The target is Peptidase E from Bacteroidota.

Target sequence: MRNFRLIILLLLLSSGLKGFSNPPHKFYVSVMEIRQKDKTLQITFSVFWDDWSRYLEEKHQLRANLTAQDEDPRAESILKTYLKQVIAVDVNGKPVKLSYIGREYNVDLMYCYLEIDNIDAISKIAIENKFFLDYIDEQQNIVHVILSKNRKSLLLDKDKPKGLLNFSTN

Starting minibinder sequence: DDEEEFREYKRLFIRYAYILRHLEPVLDDNDDDDDNDEERERAYEQLFKLAREMVETFFEVFGDKGGGDNDVTEFLIRFFRRFQ

In silico complex, binder last:
């Protein structure tokens, strides 16, 4: 089934190749994975660090020298504040507090780690992710929620910055 | 500089492969629900746009080089390897 979808996409591409003249860097994404371990939701947020660097330069007039030994510590301070402003999670209809744990770089990606404590069974979870939605019109924010063996996903954007996922059991 | 340009194209393909890897589950995880039809359509739209960019980037790398009959095959092999 998945390989068939890819084949169809490639066939559609061959019919629509004419008219491509645009710059290649139109795709801006973030990925949020939410996993439950015991009573904690572990959140891994990832974005390409060059996109974050450009944001810092354009919106904060900060050339932070990301990934380098002398990276400006304001880059992380701004990130913590920004993630708090753009990410919100409701579990079973109640808002929950996100705690920033830290971040790291891995090649082209910046990984940011967050946690939510004191969570028991989840029957529903709502995620709002407005990362870059007011900065880049084509920003896409992908969310994966993995509870035990169940995975459900959201694709959030400017037209739909929040989504709700239902899980069948507590 | 050809080496730097090639390095930038490699980063771009890696970026596209990463995005595709994370868009695909949106299609699979949401197949069964009527409320997910809108999500599925939006994911298909982004996959289509991404695939167009990948092919356009391929032509930028290989289109004017006058490569041999195996250049397209080699690109497709590397491209699809990232989705396995």
């Amino acid at each position: 089934m998945r390989n068939f979808r890819l084949i169809i996409l490639l066939l559609l591409l061959s019919s629509g190749l004419k008219g491509f003249s645009n710059p290649p860097h139109k795709f801006y994404v973030s990925v949020m994975e939410i996993r439950q371990k015991d009573k904690t939701l572990q959140i891994t947020f990832s974005v390409f660090w060059d996109d974050w660097s450009r944001y810092l330069e354009e919106k904060h007039q900060l050339r932070a020298n990301l990934t380098a030994q002398d990276e400006d510590p304001r880059a992380e301070s701004i990130l913590k504040t920004y993630l708090k402003q753009v990410i919100a999670v409701d579990v079973n209809g109640k808002p929950v507090k996100l705690s920033y744990i830290g971040r790291e770089y891995n090649v082209d990606l910046m990984y940011c780690y967050l946690e939510i404590d004191n969570i028991d069974a989840i029957s529903k979870i709502a995620i709002e992710n407005k990362f870059f939605l007011d900065y880049i019109d084509e920003q896409q924010n992908i969310v994966h929620v993995i509870l035990s063996k169940n995975r459900k996903s959201l694709l959030l954007d400017k037209d739909k910055p929040k989504g709700l996922l239902n899980f069948s059991t507590n | 500089d050809d080496e730097e340009e090639f390095r930038e194209y490699k980063r771009l393909f890696i970026r596209y492969a990463y995005i595709l890897r994370h868009l695909e589950p949106v299609l699979d995880d949401n197949d069964d629900d009527d409320d997910n039809d809108e999500e599925r359509e939006r994911a298909y739209e982004q996959l289509f746009k991404l695939a167009r960019e990948m092919v356009e980037t391929f032509f930028e790398v290989f289109g004017d080089k006058g490569g041999g009959d195996n250049d397209v095959t080699e690109f497709l092999i590397r491209f699809f390897r990232r989705f396995q």

All structures and binding outcomes described here are computational predictions, and none has been measured.

## Mutant 1

The binder receives Arg15→Leu in helix 1 and Leu50→Ala in helix 2. Arg15 forms salt bridges with target Asp50 and Asp51, hydrogen-bonds to the target Phe27 backbone and lies against target Phe48. Leu50 rests on target Phe27.

The mutant ranks far lower than the starting design, which remains the incumbent. No reliable binding arrangement emerges. Leucine cannot replace arginine's polar interactions, and alanine offers less nonpolar surface, so either change could be responsible.

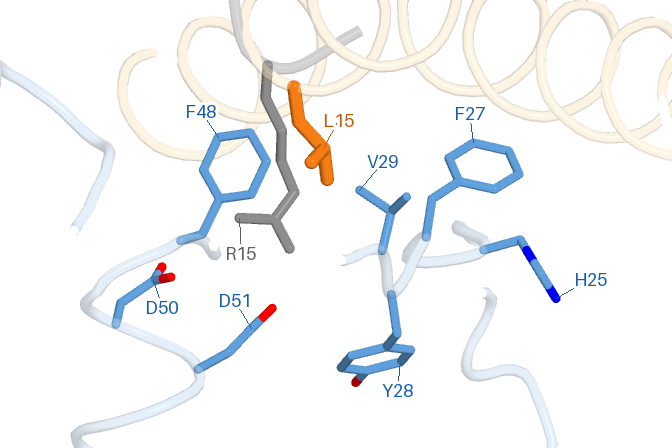
Binder Arg15→Leu, with the old side chain in gray, the new one in orange and target residues, including Phe27, Phe48, Asp50 and Asp51, in blue. Here and below, any dashes link polar atoms that lie close in one sampled model; the description keeps to bonds found in a majority of the models.

## Mutant 2

Arg15→Ile replaces the same binder arginine, while Val26→Ala shortens a helix 1 residue that only grazes target Ile142 and Ser153 to Leu155.

The predicted loss is large, and the incumbent stays. Again the binder cannot be placed with confidence. The shared removal of Arg15 suggests that the target's aspartates need a positive partner, although neither mutant isolates that change.

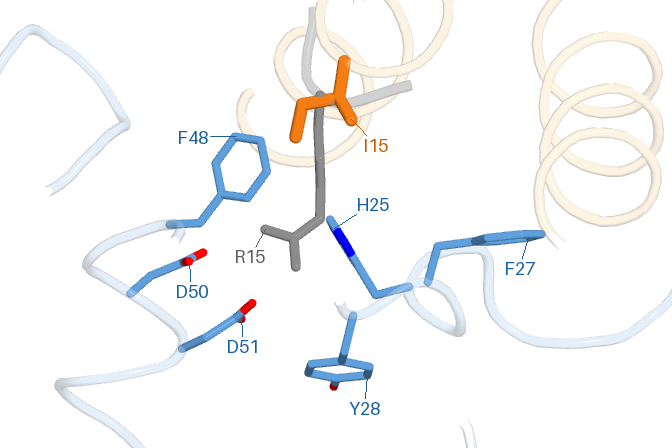
Binder Arg15→Ile, laid onto the earlier design's pose, near target Phe27, Phe48, Asp50 and Asp51.

## Mutant 3

Glu5→Arg and Ile14→Arg both lie in binder helix 1. Glu5 has no persistent target contact, and Ile14 only brushes target Asp108.

This mutant ranks higher and becomes the incumbent, carrying both changes forward. Arg14 forms a salt bridge with target Asp108, Arg5 finds no steady partner, and binder Arg42 stops packing against target Lys160. Pairing the carboxylate with a positive side chain probably explains the gain, though a contribution from Arg5 cannot be excluded.

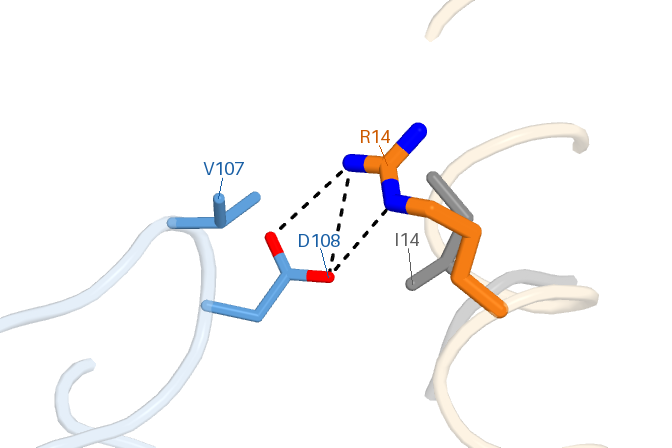
Binder Ile14→Arg beside target Val107 and Asp108.

## Mutant 4

Asn30→Gln lengthens a binder helix 1 residue that hydrogen-bonds to the backbone of target Ser153. Glu56→Thr alters a helix 2 residue with no stable contact in the incumbent.

The ranking is essentially unchanged, and neither change is kept. Gln30 loses the hydrogen bond, while Thr56 meets target Phe20. The binder also shifts, bringing its Arg15 against the like-charged target Lys26 and its Tyr16 into a hydrogen bond with the target His25 backbone. These effects may cancel.

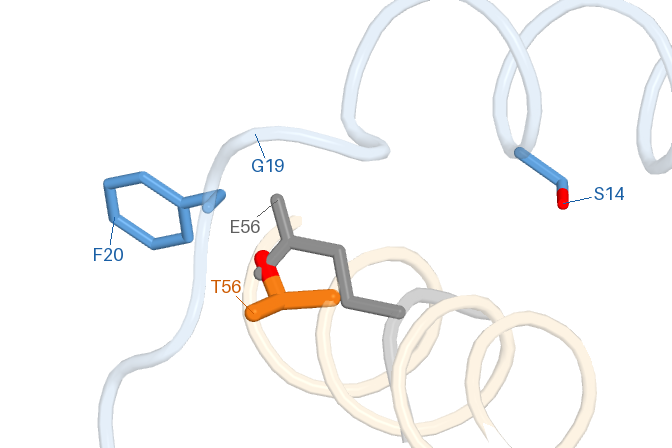
Binder Glu56→Thr with target Ser14, Gly19 and Phe20.

## Mutant 5

Arg15→Phe and Leu23→Tyr place aromatic rings in binder helix 1. Arg15 engages target Asp50, Asp51, Phe27 and Phe48, while Leu23 contacts target Ile142 and Leu155.

A large predicted loss follows, and both changes are dropped. Phe15 lies against target Phe27 and Phe48 but makes neither the salt bridges nor the backbone hydrogen bond. Tyr23 retains leucine's contacts and adds a hydrogen bond to target Gln140. Position 15 is thus the likelier cause, with nonpolar packing apparently no substitute for arginine's polar interactions.

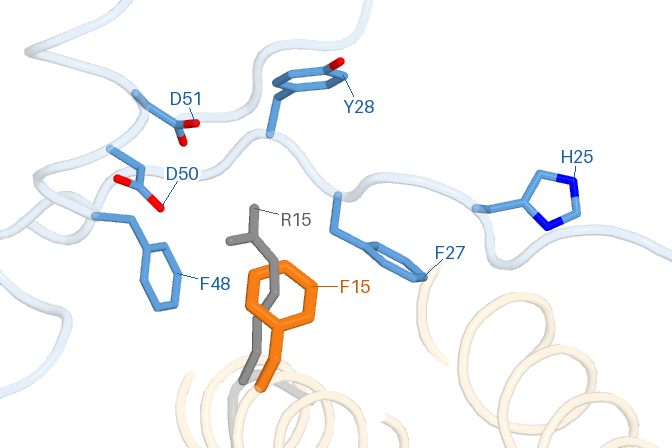
Binder Arg15→Phe among target Phe27, Phe48, Asp50 and Asp51.

## Mutant 6

The single change Pro25→Met replaces a binder helix 1 residue that sits against target His144.

The result is a predicted gain, and Met25 joins the incumbent. It keeps the His144 contact and reaches target Arg151. Elsewhere, binder Val26 meets target Ser153, binder Asp28 pairs with target Arg2 and binder Phe59 touches target Leu17, while binder His22 leaves target Ile142. Methionine's flexible reach may help, as may restoring the helical backbone hydrogen bond that proline cannot donate.

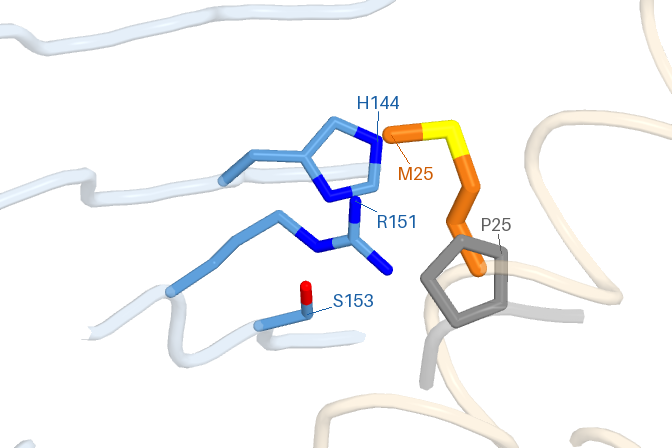
Binder Pro25→Met near target His144, Arg151 and Ser153.

## Mutant 7

Ala43→Leu enlarges a binder helix 2 residue in glancing contact with target Leu155.

The mutant ranks level with the incumbent and is set aside. Leu43 still only skims that leucine, so the extra bulk seems to bury little new surface.

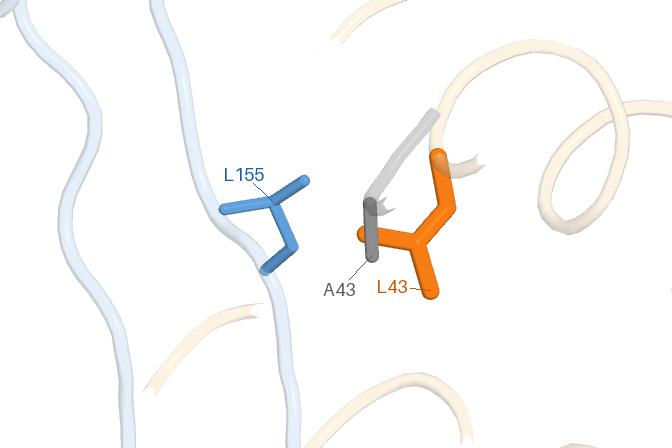
Binder Ala43→Leu beside target Leu155.

## Mutant 8

Arg52→Ala in binder helix 2 accompanies Phe83→Tyr in helix 3. Arg52 lightly touches target Leu11 and Phe20, and the Phe83 backbone hydrogen-bonds to target Arg5.

There is no appreciable change in rank, so the incumbent stands. Ala52 has no lasting contact, Tyr83 only grazes target Arg5, and contacts with target Arg2 and Leu17 disappear. These interactions with the target's N-terminal segment appear to contribute little.

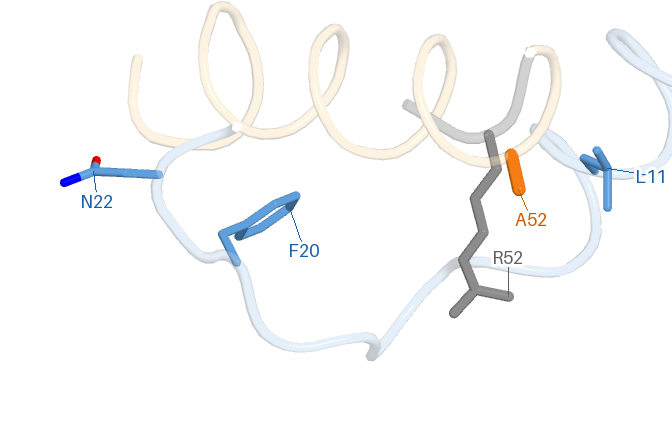
Binder Arg52→Ala with target Leu11, Phe20 and Asn22.

## Mutant 9

Leu50→Lys introduces a charge in binder helix 2, where the leucine lies against target Phe27.

The mutant ranks lower, and leucine is retained. Lys50 still touches the ring, but binder Lys49 loses its own contact with it and binder Ile19 separates from target Phe48. New contacts, including a hydrogen bond from binder Gln46 to target Gln140, do not compensate. A charged side chain probably suits this aromatic patch less well because it is costly to shield from water.

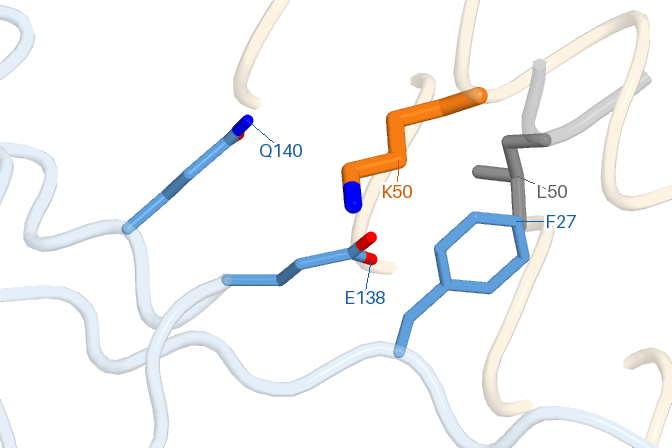
Binder Leu50→Lys near target Phe27, Glu138 and Gln140.

## Mutant 10

Binder helix 1 receives Arg11→Asp and Met25→Tyr. Arg11 forms a salt bridge with target Asp50, and Met25 contacts target His144 and Arg151.

The pair gives a predicted loss and is not kept. Asp11 loses the salt bridge and sits marginally against target Asp108, while Tyr25 holds target His144 but not Arg151. A negative charge near acidic target residues, a stiff ring replacing a flexible chain, or both could account for the result.

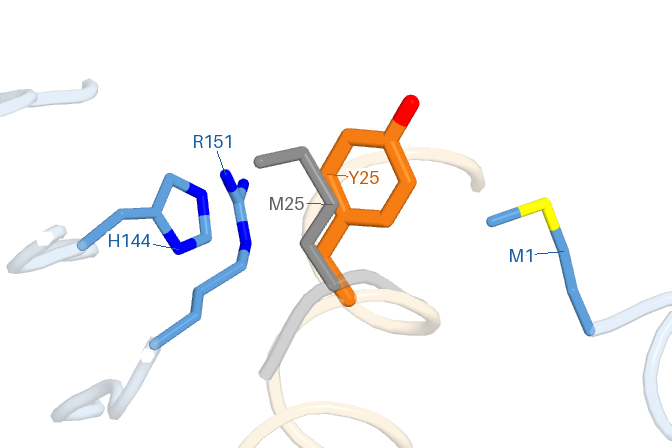
Binder Met25→Tyr with target Met1, His144 and Arg151.

## Mutant 11

Asp31→Gln and Gln84→Asp lie outside the binder's helices. Asp31 has no regular partner on the target, and the terminal Gln84 leans on target Arg5.

The ranking holds steady, leaving the incumbent in place. Gln31 remains unengaged, Asp84 forms a salt bridge with target Arg5, and binder Gln46 hydrogen-bonds to target Gln140. A charge pair at a chain end may be too mobile or exposed to add much.

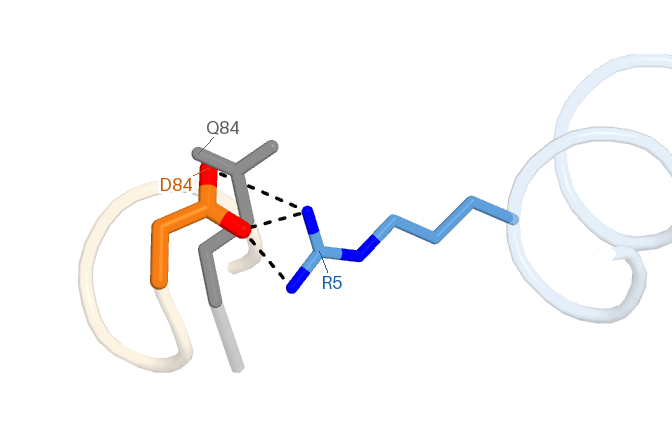
Binder Gln84→Asp beside target Arg5.

## Mutant 12

Asp29→Glu extends a binder helix 1 residue that packs and pairs with target Arg151. Ala43→Gln replaces the helix 2 alanine at the edge of target Leu155.

Neither a gain nor a loss is predicted, and the changes are discarded. Glu29 keeps the salt bridge and also touches target Lys152 and Ser153, while Gln43 settles against target Leu155. Lost contacts, including the hydrogen bond from binder Glu39 to that leucine's backbone, may offset the added packing.

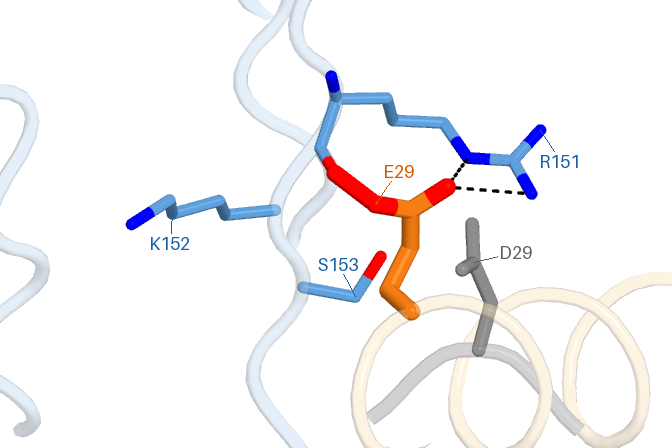
Binder Asp29→Glu alongside target Arg151, Lys152 and Ser153.

## Mutant 13

Ile19→Ser in binder helix 1 is combined with Glu53→Gln in helix 2. Ile19 contacts target Phe27, Val29 and Phe48. Glu53 lies against target Pro24, His25 and Phe27 and hydrogen-bonds to the His25 backbone.

The mutant ranks higher, and both changes enter the incumbent. Ser19 retains only target Phe27, and Gln53 merely brushes target His25 to Phe27. The binder shifts, so that its Leu12 and Arg15 meet target Lys26 and Arg15 also packs against target Phe27. The reduced contacts at the changed positions do not explain the gain. Repositioning may, but neither change can be credited alone.

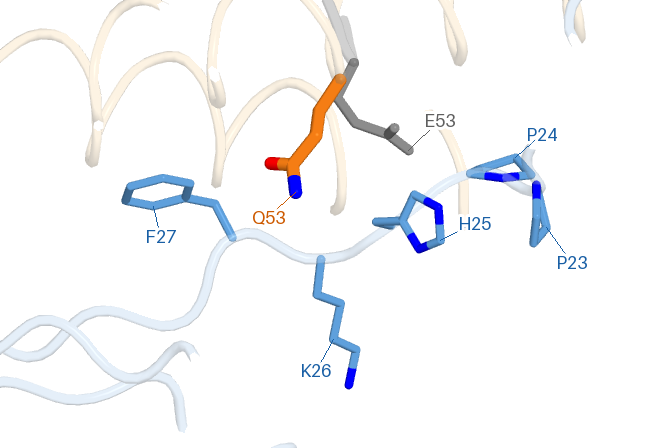
Binder Glu53→Gln beside target Pro23 through Phe27.

## Mutant 14

His22→Asn in binder helix 1 is paired with Ala43→Leu in helix 2. His22 touches target Val31 and hydrogen-bonds to target His144, while Ala43 just reaches target Leu155.

The rank is comparable, so the incumbent continues. Asn22 preserves histidine's interactions and adds target Ile142, suggesting that another hydrogen-bonding side chain can serve here. Leu43 now packs against target Leu155, but binder Glu39 loses its hydrogen bond to that residue, possibly an even trade.

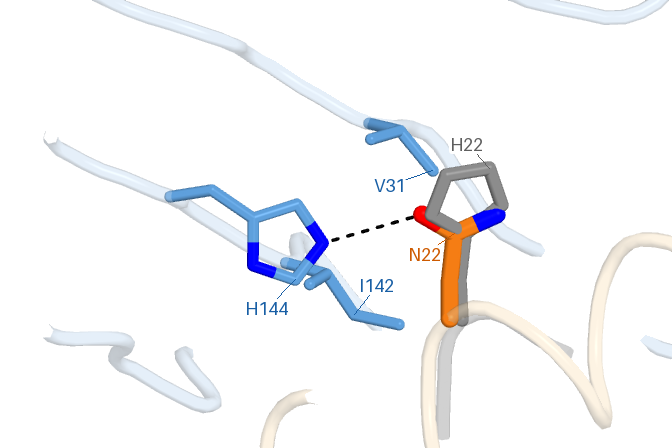
Binder His22→Asn among target Val31, Ile142 and His144.

## Mutant 15

The binder changes are Asp28→Glu in helix 1 and Met54→Phe in helix 2. Asp28 forms a salt bridge with target Arg2, and Met54 has no consistent target contact.

This mutant ranks about even with the incumbent and is not adopted. Glu28 switches to target Arg151 and Phe54 reaches target Phe4 and Ile8, while binder Leu23 loses target Leu155. Extra contact with the target's N-terminal segment again brings no evident benefit.

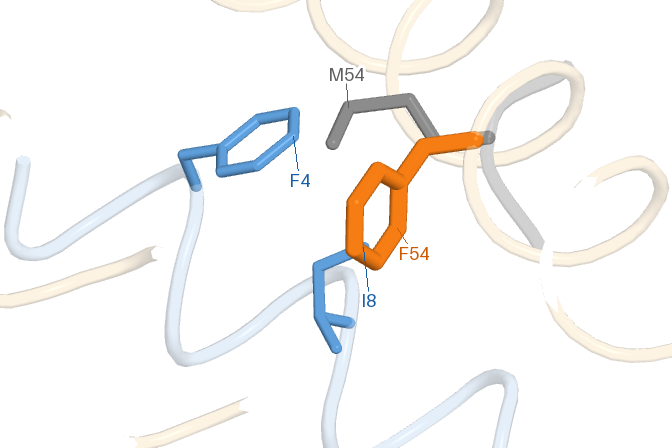
Binder Met54→Phe with target Phe4 and Ile8.

## Mutant 16

Asp35→Lys reverses the charge of a binder loop residue with no sustained target contact.

The predicted effect is neutral, and the incumbent is retained. Lys35 makes only faint contact with target Ser153, Leu154 and Leu165, so the position is probably too peripheral for its charge to matter.

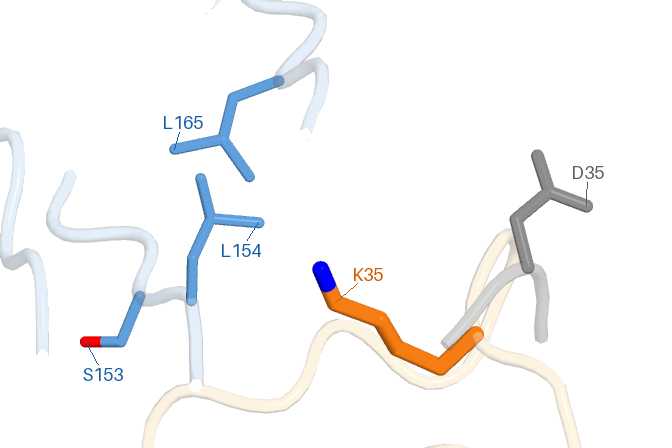
Binder Asp35→Lys near target Ser153, Leu154 and Leu165.

## Final design and interface preferences

Mutant 13 is the best design overall. It carries Glu5→Arg, Ile14→Arg, Ile19→Ser, Pro25→Met and Glu53→Gln, ranks far higher than the start and has a confidently predicted interface.

Final sequence: DDEERFREYKRLFRRYAYSLRHLEMVLDDNDDDDDNDEERERAYEQLFKLARQMVETFFEVFGDKGGGDNDVTEFLIRFFRRFQ

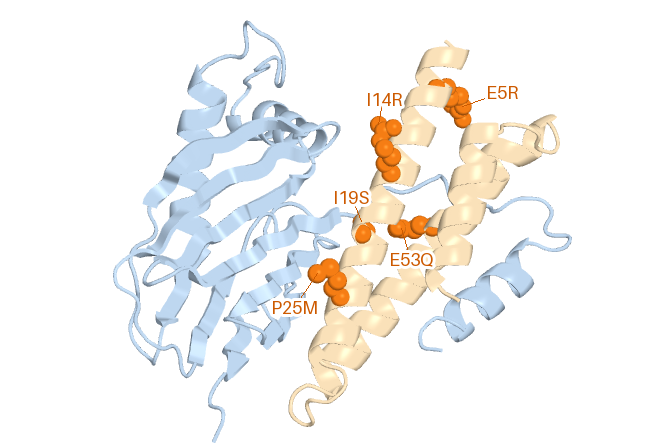
The whole final complex, with the target in pale blue, the binder in pale orange and side chains that differ from the start as orange spheres.

The predictions favor a binder whose helix 1 presents positive side chains to the target's acidic residues, with Arg15 facing target Asp50 and Asp51 and Arg14 facing target Asp108. Further along that helix, they accept histidine or asparagine at position 22 as a hydrogen-bonding partner for target His144, and favor methionine over proline at position 25. Position 19 can be small and polar, at least alongside binder Gln53. In helix 2, nonpolar Leu50 is preferred to lysine against target Phe27.

Other modelled contacts come from positions that are never varied, so their importance is inferred from structure alone. Binder Tyr18 covers target Val29, Val31, Phe48 and Leu109 and hydrogen-bonds to target Ser46. Binder Glu39 and Arg42 hydrogen-bond to the target Leu155 backbone and pair with target Lys160 and Asp157, respectively.

On the binder, the predictions disfavor lysine at position 50, the combination of Asp11 and Tyr25, and above all every mutant with a hydrophobic residue in place of Arg15. Larger side chains at position 43, charge changes in the loop and added contacts with the target's N-terminal segment offer little predicted benefit.